Student: How does a small protein grip an exposed strand where greasy side chains sit among arginines? That is the problem posed by this bacterial target, a cyanophage baseplate Pam3 plug gp18 domain-containing protein.

The target sequence: MREIPLRAIPNQRLAVTLDDANWLITVKTARNMMLCDIQRDDVMVIQGSRLIPNAPLIPYACLGSTGNFAVLTEQDELPWWEHFESTQTLIYWGNDDRSETHPAGD

The starting minibinder, 83 residues long: MKYEKYNVEGKTPEEIRELIRDKKGVILTAGDYSLTIEQEADEDGDVVAYDVTAIDYVEDIKQEYPNITEDQLVALIVKAINQ

Folding the sequences together gives this model.
């Protein structure tokens, strides 16, 4: 499991290589909520999905590989960019992290 | 074409604002970070926003921040150099 650094900026995109896959993650605001796009190896995996707290961002039905992401928040607070450098953290885990698939916030 | 590079470790926010205000593009470095900063100007030549690309050479992460304000840019730089 690995922390992926987000900045307290409303719209941002990051490119990172994780477990030999090239990930492109876009985080953006829409009104009073945050949305995300996730590409793996230049293939859109999710697009325009609401950033949810403390749960996998990629539904397992859409998952062609084993890697996934979550935004960890306190008390299931909705993800919001002002907190990305304090209480809210983007994490990644690969398939070989099965022992770490416990729900976040336990 | 090629932007000037400045190491900004230890610089104040005021010093950083001075470095970026008179340059259409500049590269700032601090430790294992680099930030490429490009001005967006309106039709009258007034700067209205910045486009920033940040590279973390340790984690091999590239981040892009389109259309941010000077205040957001300075905050981003200060936080990057205080890591």
């Amino acid at each position: 499991m690995r922390e992926i650094p987000l900045r307290a900026i409303p719209n941002q995109r990051l490119a990172v290589t994780l477990d030999d896959a090239n990930w492109l993650i876009t985080v953006k605001t829409a009104r009073n909520m945050m949305l995300c796009d996730i590409q793996r190896d230049d293939v859109m995996v999710i697009q325009g999905s609401r950033l949810i707290p403390n749960a996998p961002l990629i539904p397992y039905a859409c998952l062609g590989s084993t890697g996934n992401f979550a935004v960890l928040t306190e008390q299931d607070e909705l993800p919001w960019w002002e907190h990305f450098e304090s209480t809210q953290t983007l994490i990644y885990w690969g398939n070989d992290d099965r022992s770490e698939t416990h729900p976040a916030g336990d | 074409m090629k932007y000037e590079k400045y190491n900004v470790e230890g610089k104040t926010p005021e010093e950083i604002r001075e470095l970026i205000r008179d340059k259409k593009g500049v590269i700032l470095t601090a430790g294992d970070y680099s930030l490429t900063i490009e001005q967006e100007a309106d039709e009258d030549g007034d700067v209205v926003a910045y486009d920033v690309t940040a590279i973390d050479y340790v984690e091999d992460i590239k981040q892009e921040y389109p259309n941010i304000t000077e205040d957001q840019l300075v905050a981003l730089i200060v936080k990057a150099i205080n890591q």

Tutor: It has to accommodate both kinds of chemistry at once. All structures and binding effects here are computed, not measured.

Student: The first round of binder replacements is A54L, in strand 4, where Ala54 has no steady contact with the target.

Tutor: It ranks about the same, so the start remains the working design. Leucine makes no lasting contact either, and binder Ile61 and Gln63 lose their packing against target Leu14 at no evident cost.

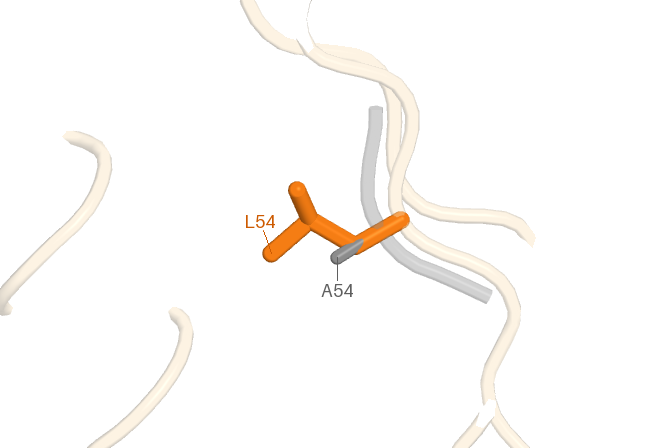
A54L, with the old side chain gray and the new one orange; target residues, blue in close-ups, are too distant to appear here. Throughout, dashed lines are the polar contacts of just the one model drawn; the text goes by what most predictions agree on, which may be fewer bonds.

Student: What about Y33I/Q63E? Tyr33, in strand 3, hydrogen-bonds to target Arg7. Gln63, in strand 5, hydrogen-bonds to the target's Pro5 backbone and rests against its Leu14.

Tutor: Predicted affinity decreases sharply, with no reliable bound arrangement. Isoleucine cannot make tyrosine's hydrogen bond, and glutamate cannot donate one as glutamine does, so either could be responsible.

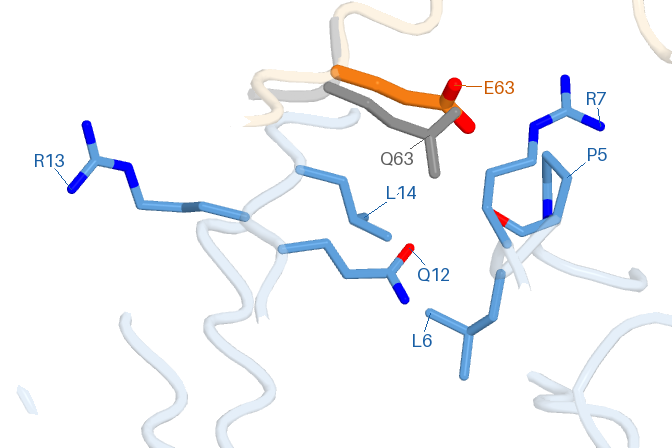
Q63E beside target Pro5, Arg7 and Leu14.

Student: D60K reverses a charge in strand 5, where Asp60 only grazes target Ala15, Val16 and Thr17.

Tutor: Computed binding is essentially unchanged. Lysine brushes the same residues, which suggests that charge matters little here.

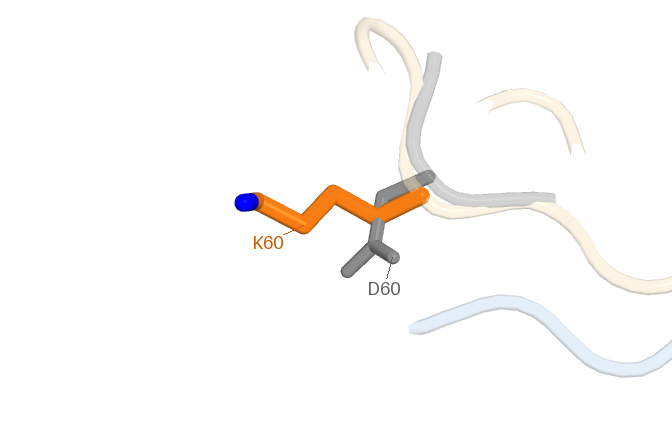
D60K, with no target residue near enough to draw.

Student: And D60N/E64K? Besides that marginal aspartate, it changes Glu64 in strand 5, which meets target Arg13 through backbone pairing, packing and a salt bridge.

Tutor: The pair ranks far lower and cannot be placed with confidence. I suspect repulsion between the lysine and target Arg13, though this round doesn't separate the replacements.

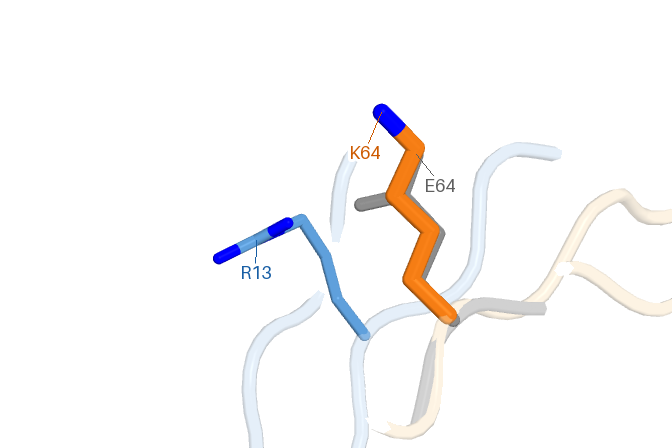
E64K near target Arg13, overlaid on the earlier design's pose.

Student: Q63D comes alone, replacing the glutamine that reaches target Pro5 and Leu14.

Tutor: It is computed to be strongly unfavorable, leaving the binding mode uncertain. Aspartate is shorter, lacks the amide donor and would bring a charge beside nonpolar groups, probably a poor trade.

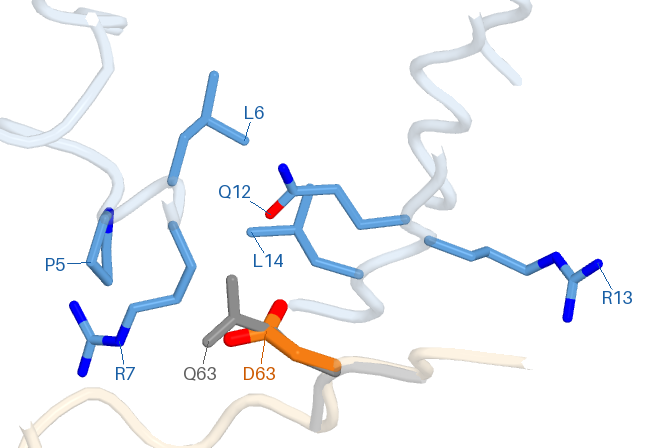
Q63D near target Pro5 and Leu14, overlaid on the earlier design's pose.

Student: Q83E alters the binder's tail, where Gln83 lightly brushes target Arg7.

Tutor: The ranking hardly moves, so it isn't kept. Glutamate does form a salt bridge with that arginine, but an exposed ion pair on a chain end may gain little over contact with water.

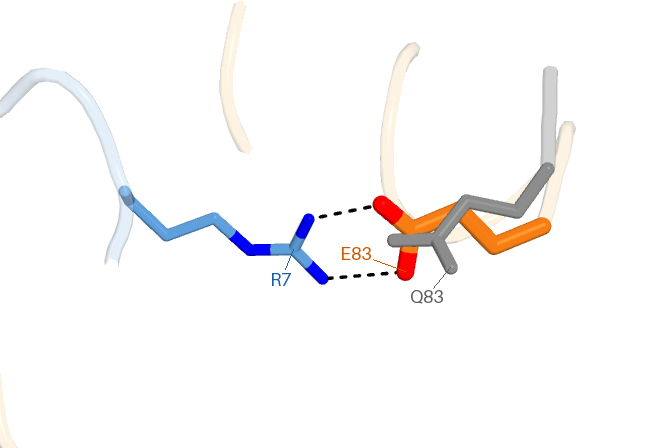
Q83E beside target Arg7.

Student: What does S34P do? Ser34, in strand 3, has no consistent partner on the target.

Tutor: Computed binding goes down, and no dependable complex emerges. Contacts don't explain this; proline, lacking a backbone NH, may disturb the binder's own sheet.

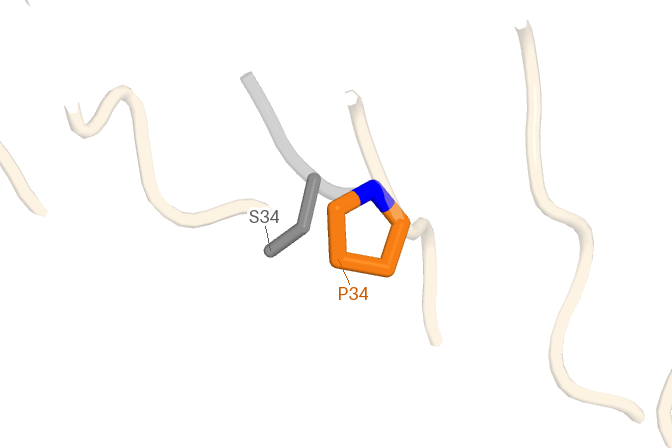
S34P, with no target residue in drawing range.

Student: Y65D replaces a strand 5 tyrosine lying against target Arg7, Ile9 and Gln12.

Tutor: It ranks lower, with its placement unresolved. A small, charged aspartate presumably cannot cover the surface that the ring did.

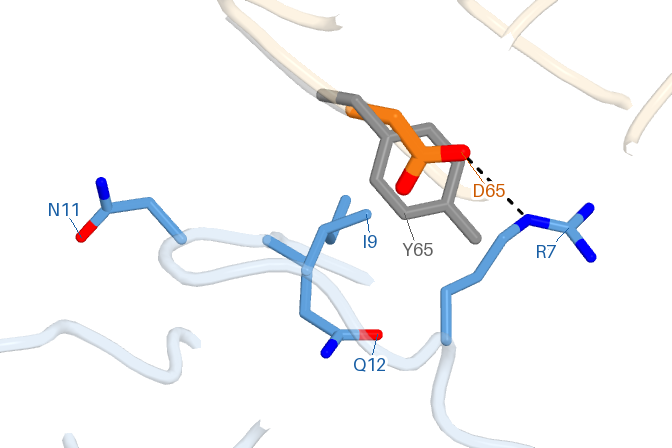
Y65D among target Arg7, Ile9 and Gln12.

Student: Next is E59W/I61V. Glu59, in a loop, makes a salt bridge and a backbone hydrogen bond with target Arg2. Ile61, in strand 5, nestles against target Pro5, Leu14 and Val16.

Tutor: Computed binding goes down steeply, and the docking is doubtful. The pair removes a charge partner and trims a hydrophobic side chain, and both might contribute.

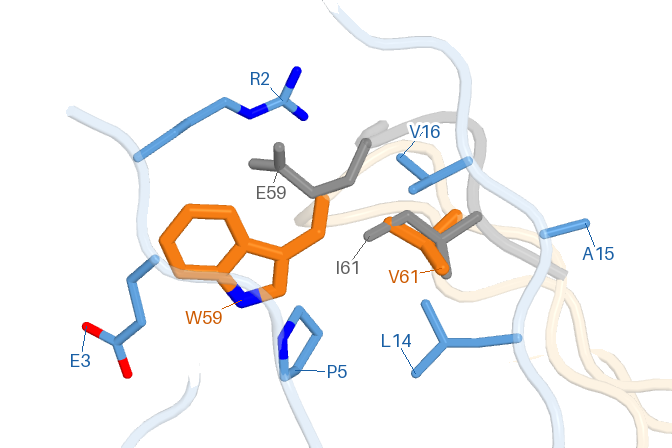
E59W/I61V near target Arg2, Pro5, Leu14 and Val16.

Student: How about Q72F/K79R, in helix 2? Gln72 skims target Ile9 and Pro10, while Lys79 leans on target Glu85 and forms a salt bridge with it.

Tutor: That ranks far lower, without a trustworthy complex to inspect. Arginine keeps the charge, so bulk or shape at either position may be the trouble.

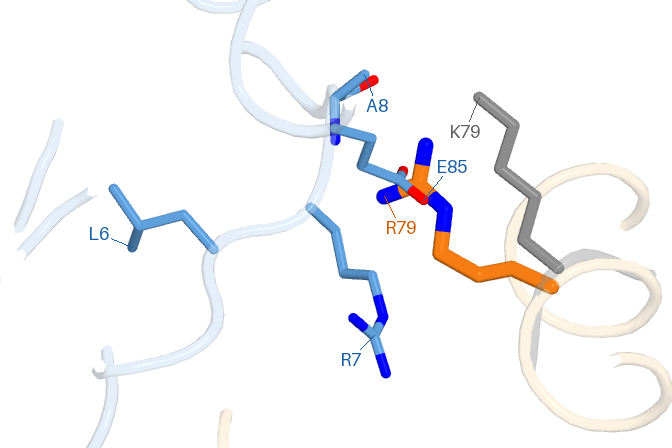
K79R near target Arg7 and Glu85, overlaid on the earlier design's pose.

Student: Y33D/K62D changes the tyrosine bonded to target Arg7, along with Lys62 in strand 5, whose backbone pairs with target Ala15.

Tutor: Together they are computed to be very unfavorable, and no clear binding mode remains. Aspartate is a poor strand former, which could hurt at either site.

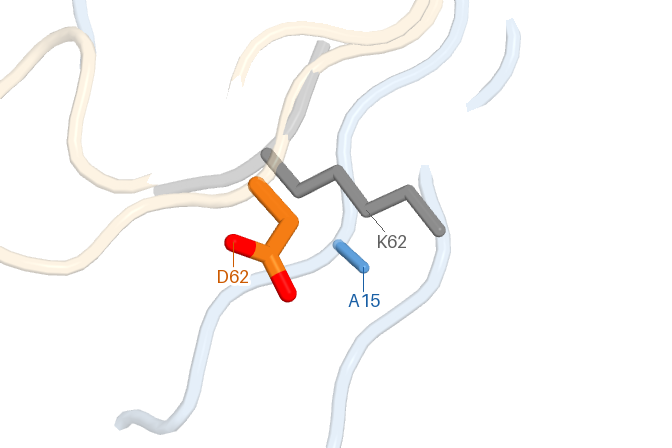
K62D beside target Ala15.

Student: What happens with I61V by itself, at the contact with target Pro5, Leu14 and Val16?

Tutor: Predicted affinity decreases, and the binder's position becomes uncertain. Valine is just one carbon smaller, so this patch seems sensitive to how well it is filled.

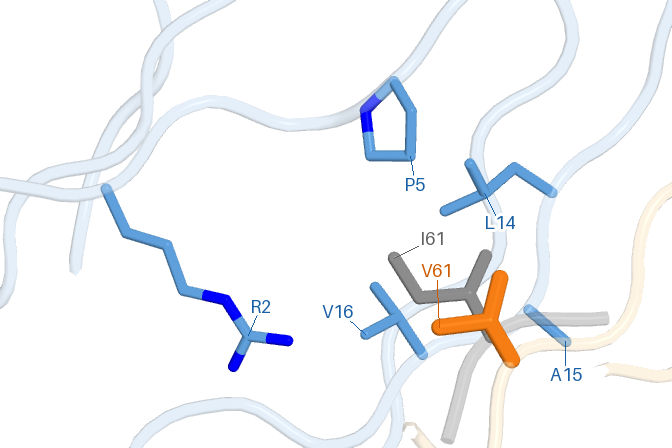
I61V against target Pro5, Leu14 and Val16.

Student: And E59Y, at the glutamate paired with target Arg2?

Tutor: It ranks lower and has no convincing placement. Tyrosine could in principle keep the backbone hydrogen bond, so the missing negative charge is the likelier cause.

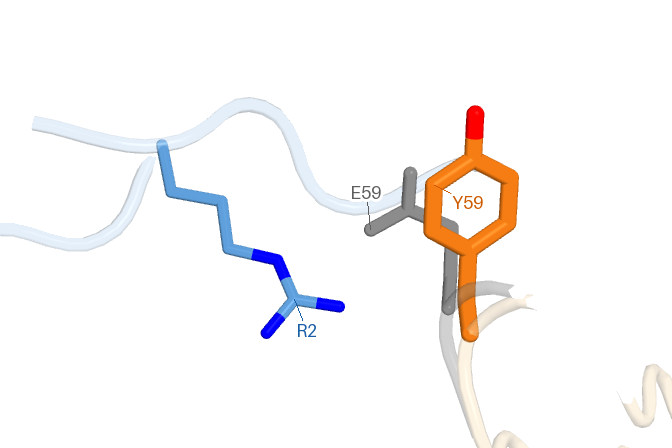
E59Y beside target Arg2.

Student: I61V/Q63W makes one side chain smaller and another larger, both at positions touching target Pro5 and Leu14.

Tutor: Computed binding goes down, with the geometry unsettled. Valine alone also loses ground, so tryptophan evidently offers no rescue, but its own effect is unclear.

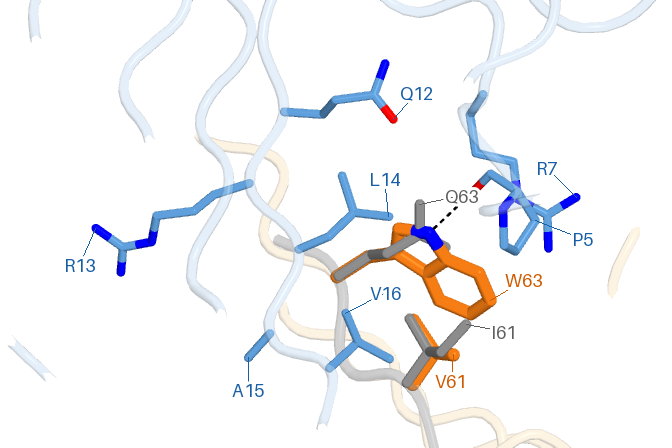
I61V/Q63W near target Pro5, Leu14 and Val16.

Student: E64R replaces the glutamate that lies alongside target Arg13 and bridges to its charge.

Tutor: Predicted affinity decreases greatly, and no reliable complex appears. Like the earlier lysine, arginine would face another positive charge, so electrostatics plausibly explains both rounds.

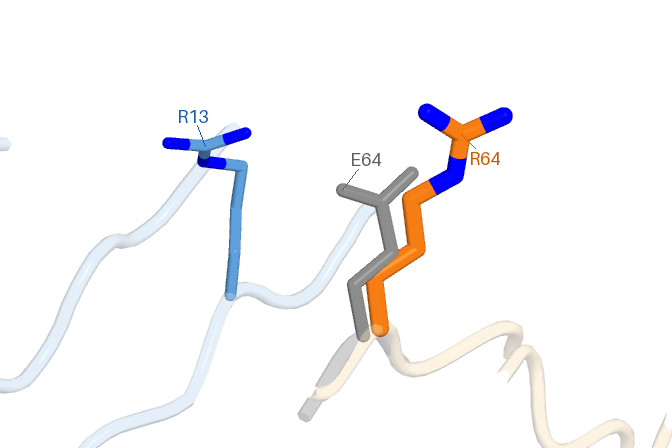
E64R beside target Arg13.

Student: The working design is still the start. What about A54L/Y65F, joining the noncontacting alanine with the tyrosine on target Arg7, Ile9 and Gln12?

Tutor: It ranks far higher and becomes the working design. Phe65 keeps those same neighbors, while Leu54 still has no steady target contact. Since A54L alone makes little difference, phenylalanine is the likelier source, although it is never tried alone. The contacts don't reveal why; perhaps the ring sits better without a hydroxyl that must shed water.

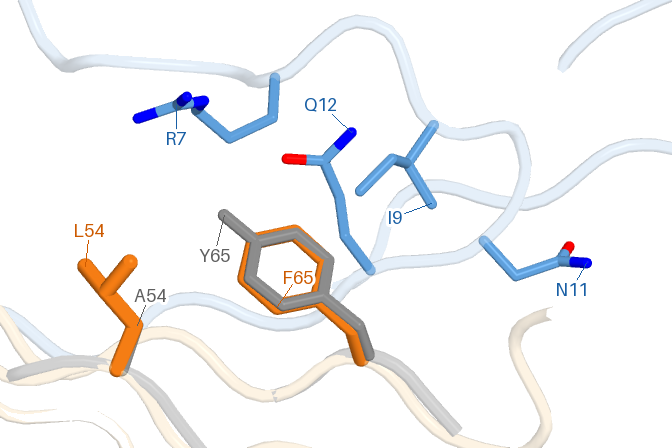
A54L/Y65F with target Arg7, Ile9 and Gln12.

Student: On that background comes Q63M, at the glutamine that hydrogen-bonds to target Pro5 and touches target Leu14.

Tutor: Computed binding goes up, and the replacement is carried forward. Methionine lies against target Leu14, though the hydrogen bond disappears and binder Ile61 loses contact with that leucine. A flexible, nonpolar chain probably suits this greasy spot, which would also fit the poor showing of the acidic variants.

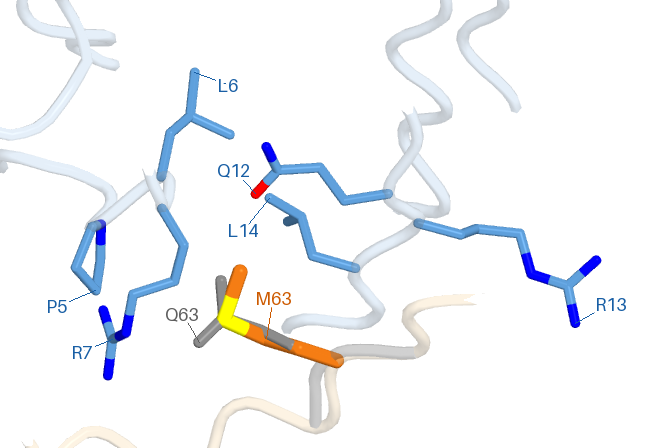
Q63M beside target Pro5, Arg7 and Leu14.

Student: What about I68V, in strand 5, where Ile68 just reaches target Ile9?

Tutor: Predicted affinity holds about level, and the working design stays. Valine makes the same glancing contact, so the missing carbon seems unimportant.

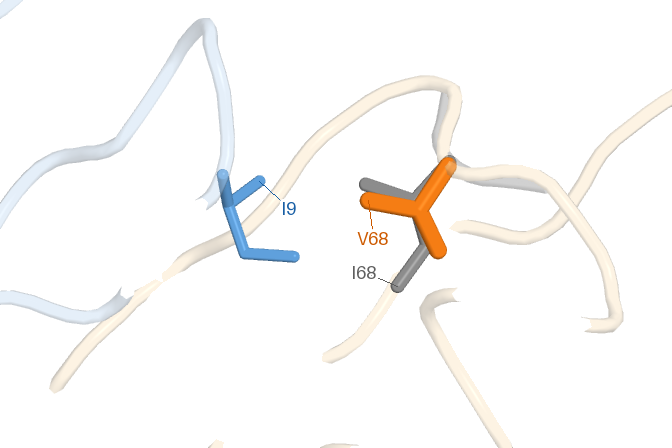
I68V near target Ile9.

Student: Which design comes out best overall?

Tutor: The one carrying A54L/Q63M/Y65F, which ranks far higher than the start and has a confidently predicted interface.

Its sequence: MKYEKYNVEGKTPEEIRELIRDKKGVILTAGDYSLTIEQEADEDGDVVAYDVTLIDYVEDIKMEFPNITEDQLVALIVKAINQ

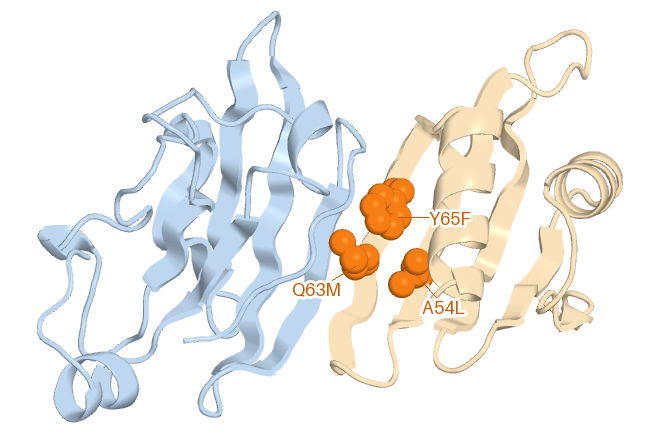
The whole final complex, with the target pale blue, the binder pale orange and the A54L/Q63M/Y65F side chains as orange spheres.

Student: So what does this target want from a binder?

Tutor: The predictions favor a strand that pairs with the target's own, with the backbones of binder Lys62 and Glu64 bonding to target Ala15 and Arg13, respectively. Along it they favor well-fitted nonpolar side chains: binder Ile61 against target Pro5 and Val16, binder Met63 against target Leu14, and binder Phe65 against target Arg7, Ile9 and Gln12. From the binder's helix 2, Gln72 and Leu76 add packing around target Ile9.

Around that core, they favor complementary charges: binder Glu59 for target Arg2, binder Glu64 for target Arg13, and binder Lys79 for target Glu85. The replacements tried alone at binder positions 54, 60, 68 and 83 matter little, even when one adds a salt bridge.

In the binder, they disfavor a positive charge at 64, aspartate at 63 or 65, a smaller side chain at 61, an aromatic in place of Glu59, and proline at 34. The pairs involving positions 33, 62, 72 and 79 also fare poorly, though none of those positions can be blamed individually.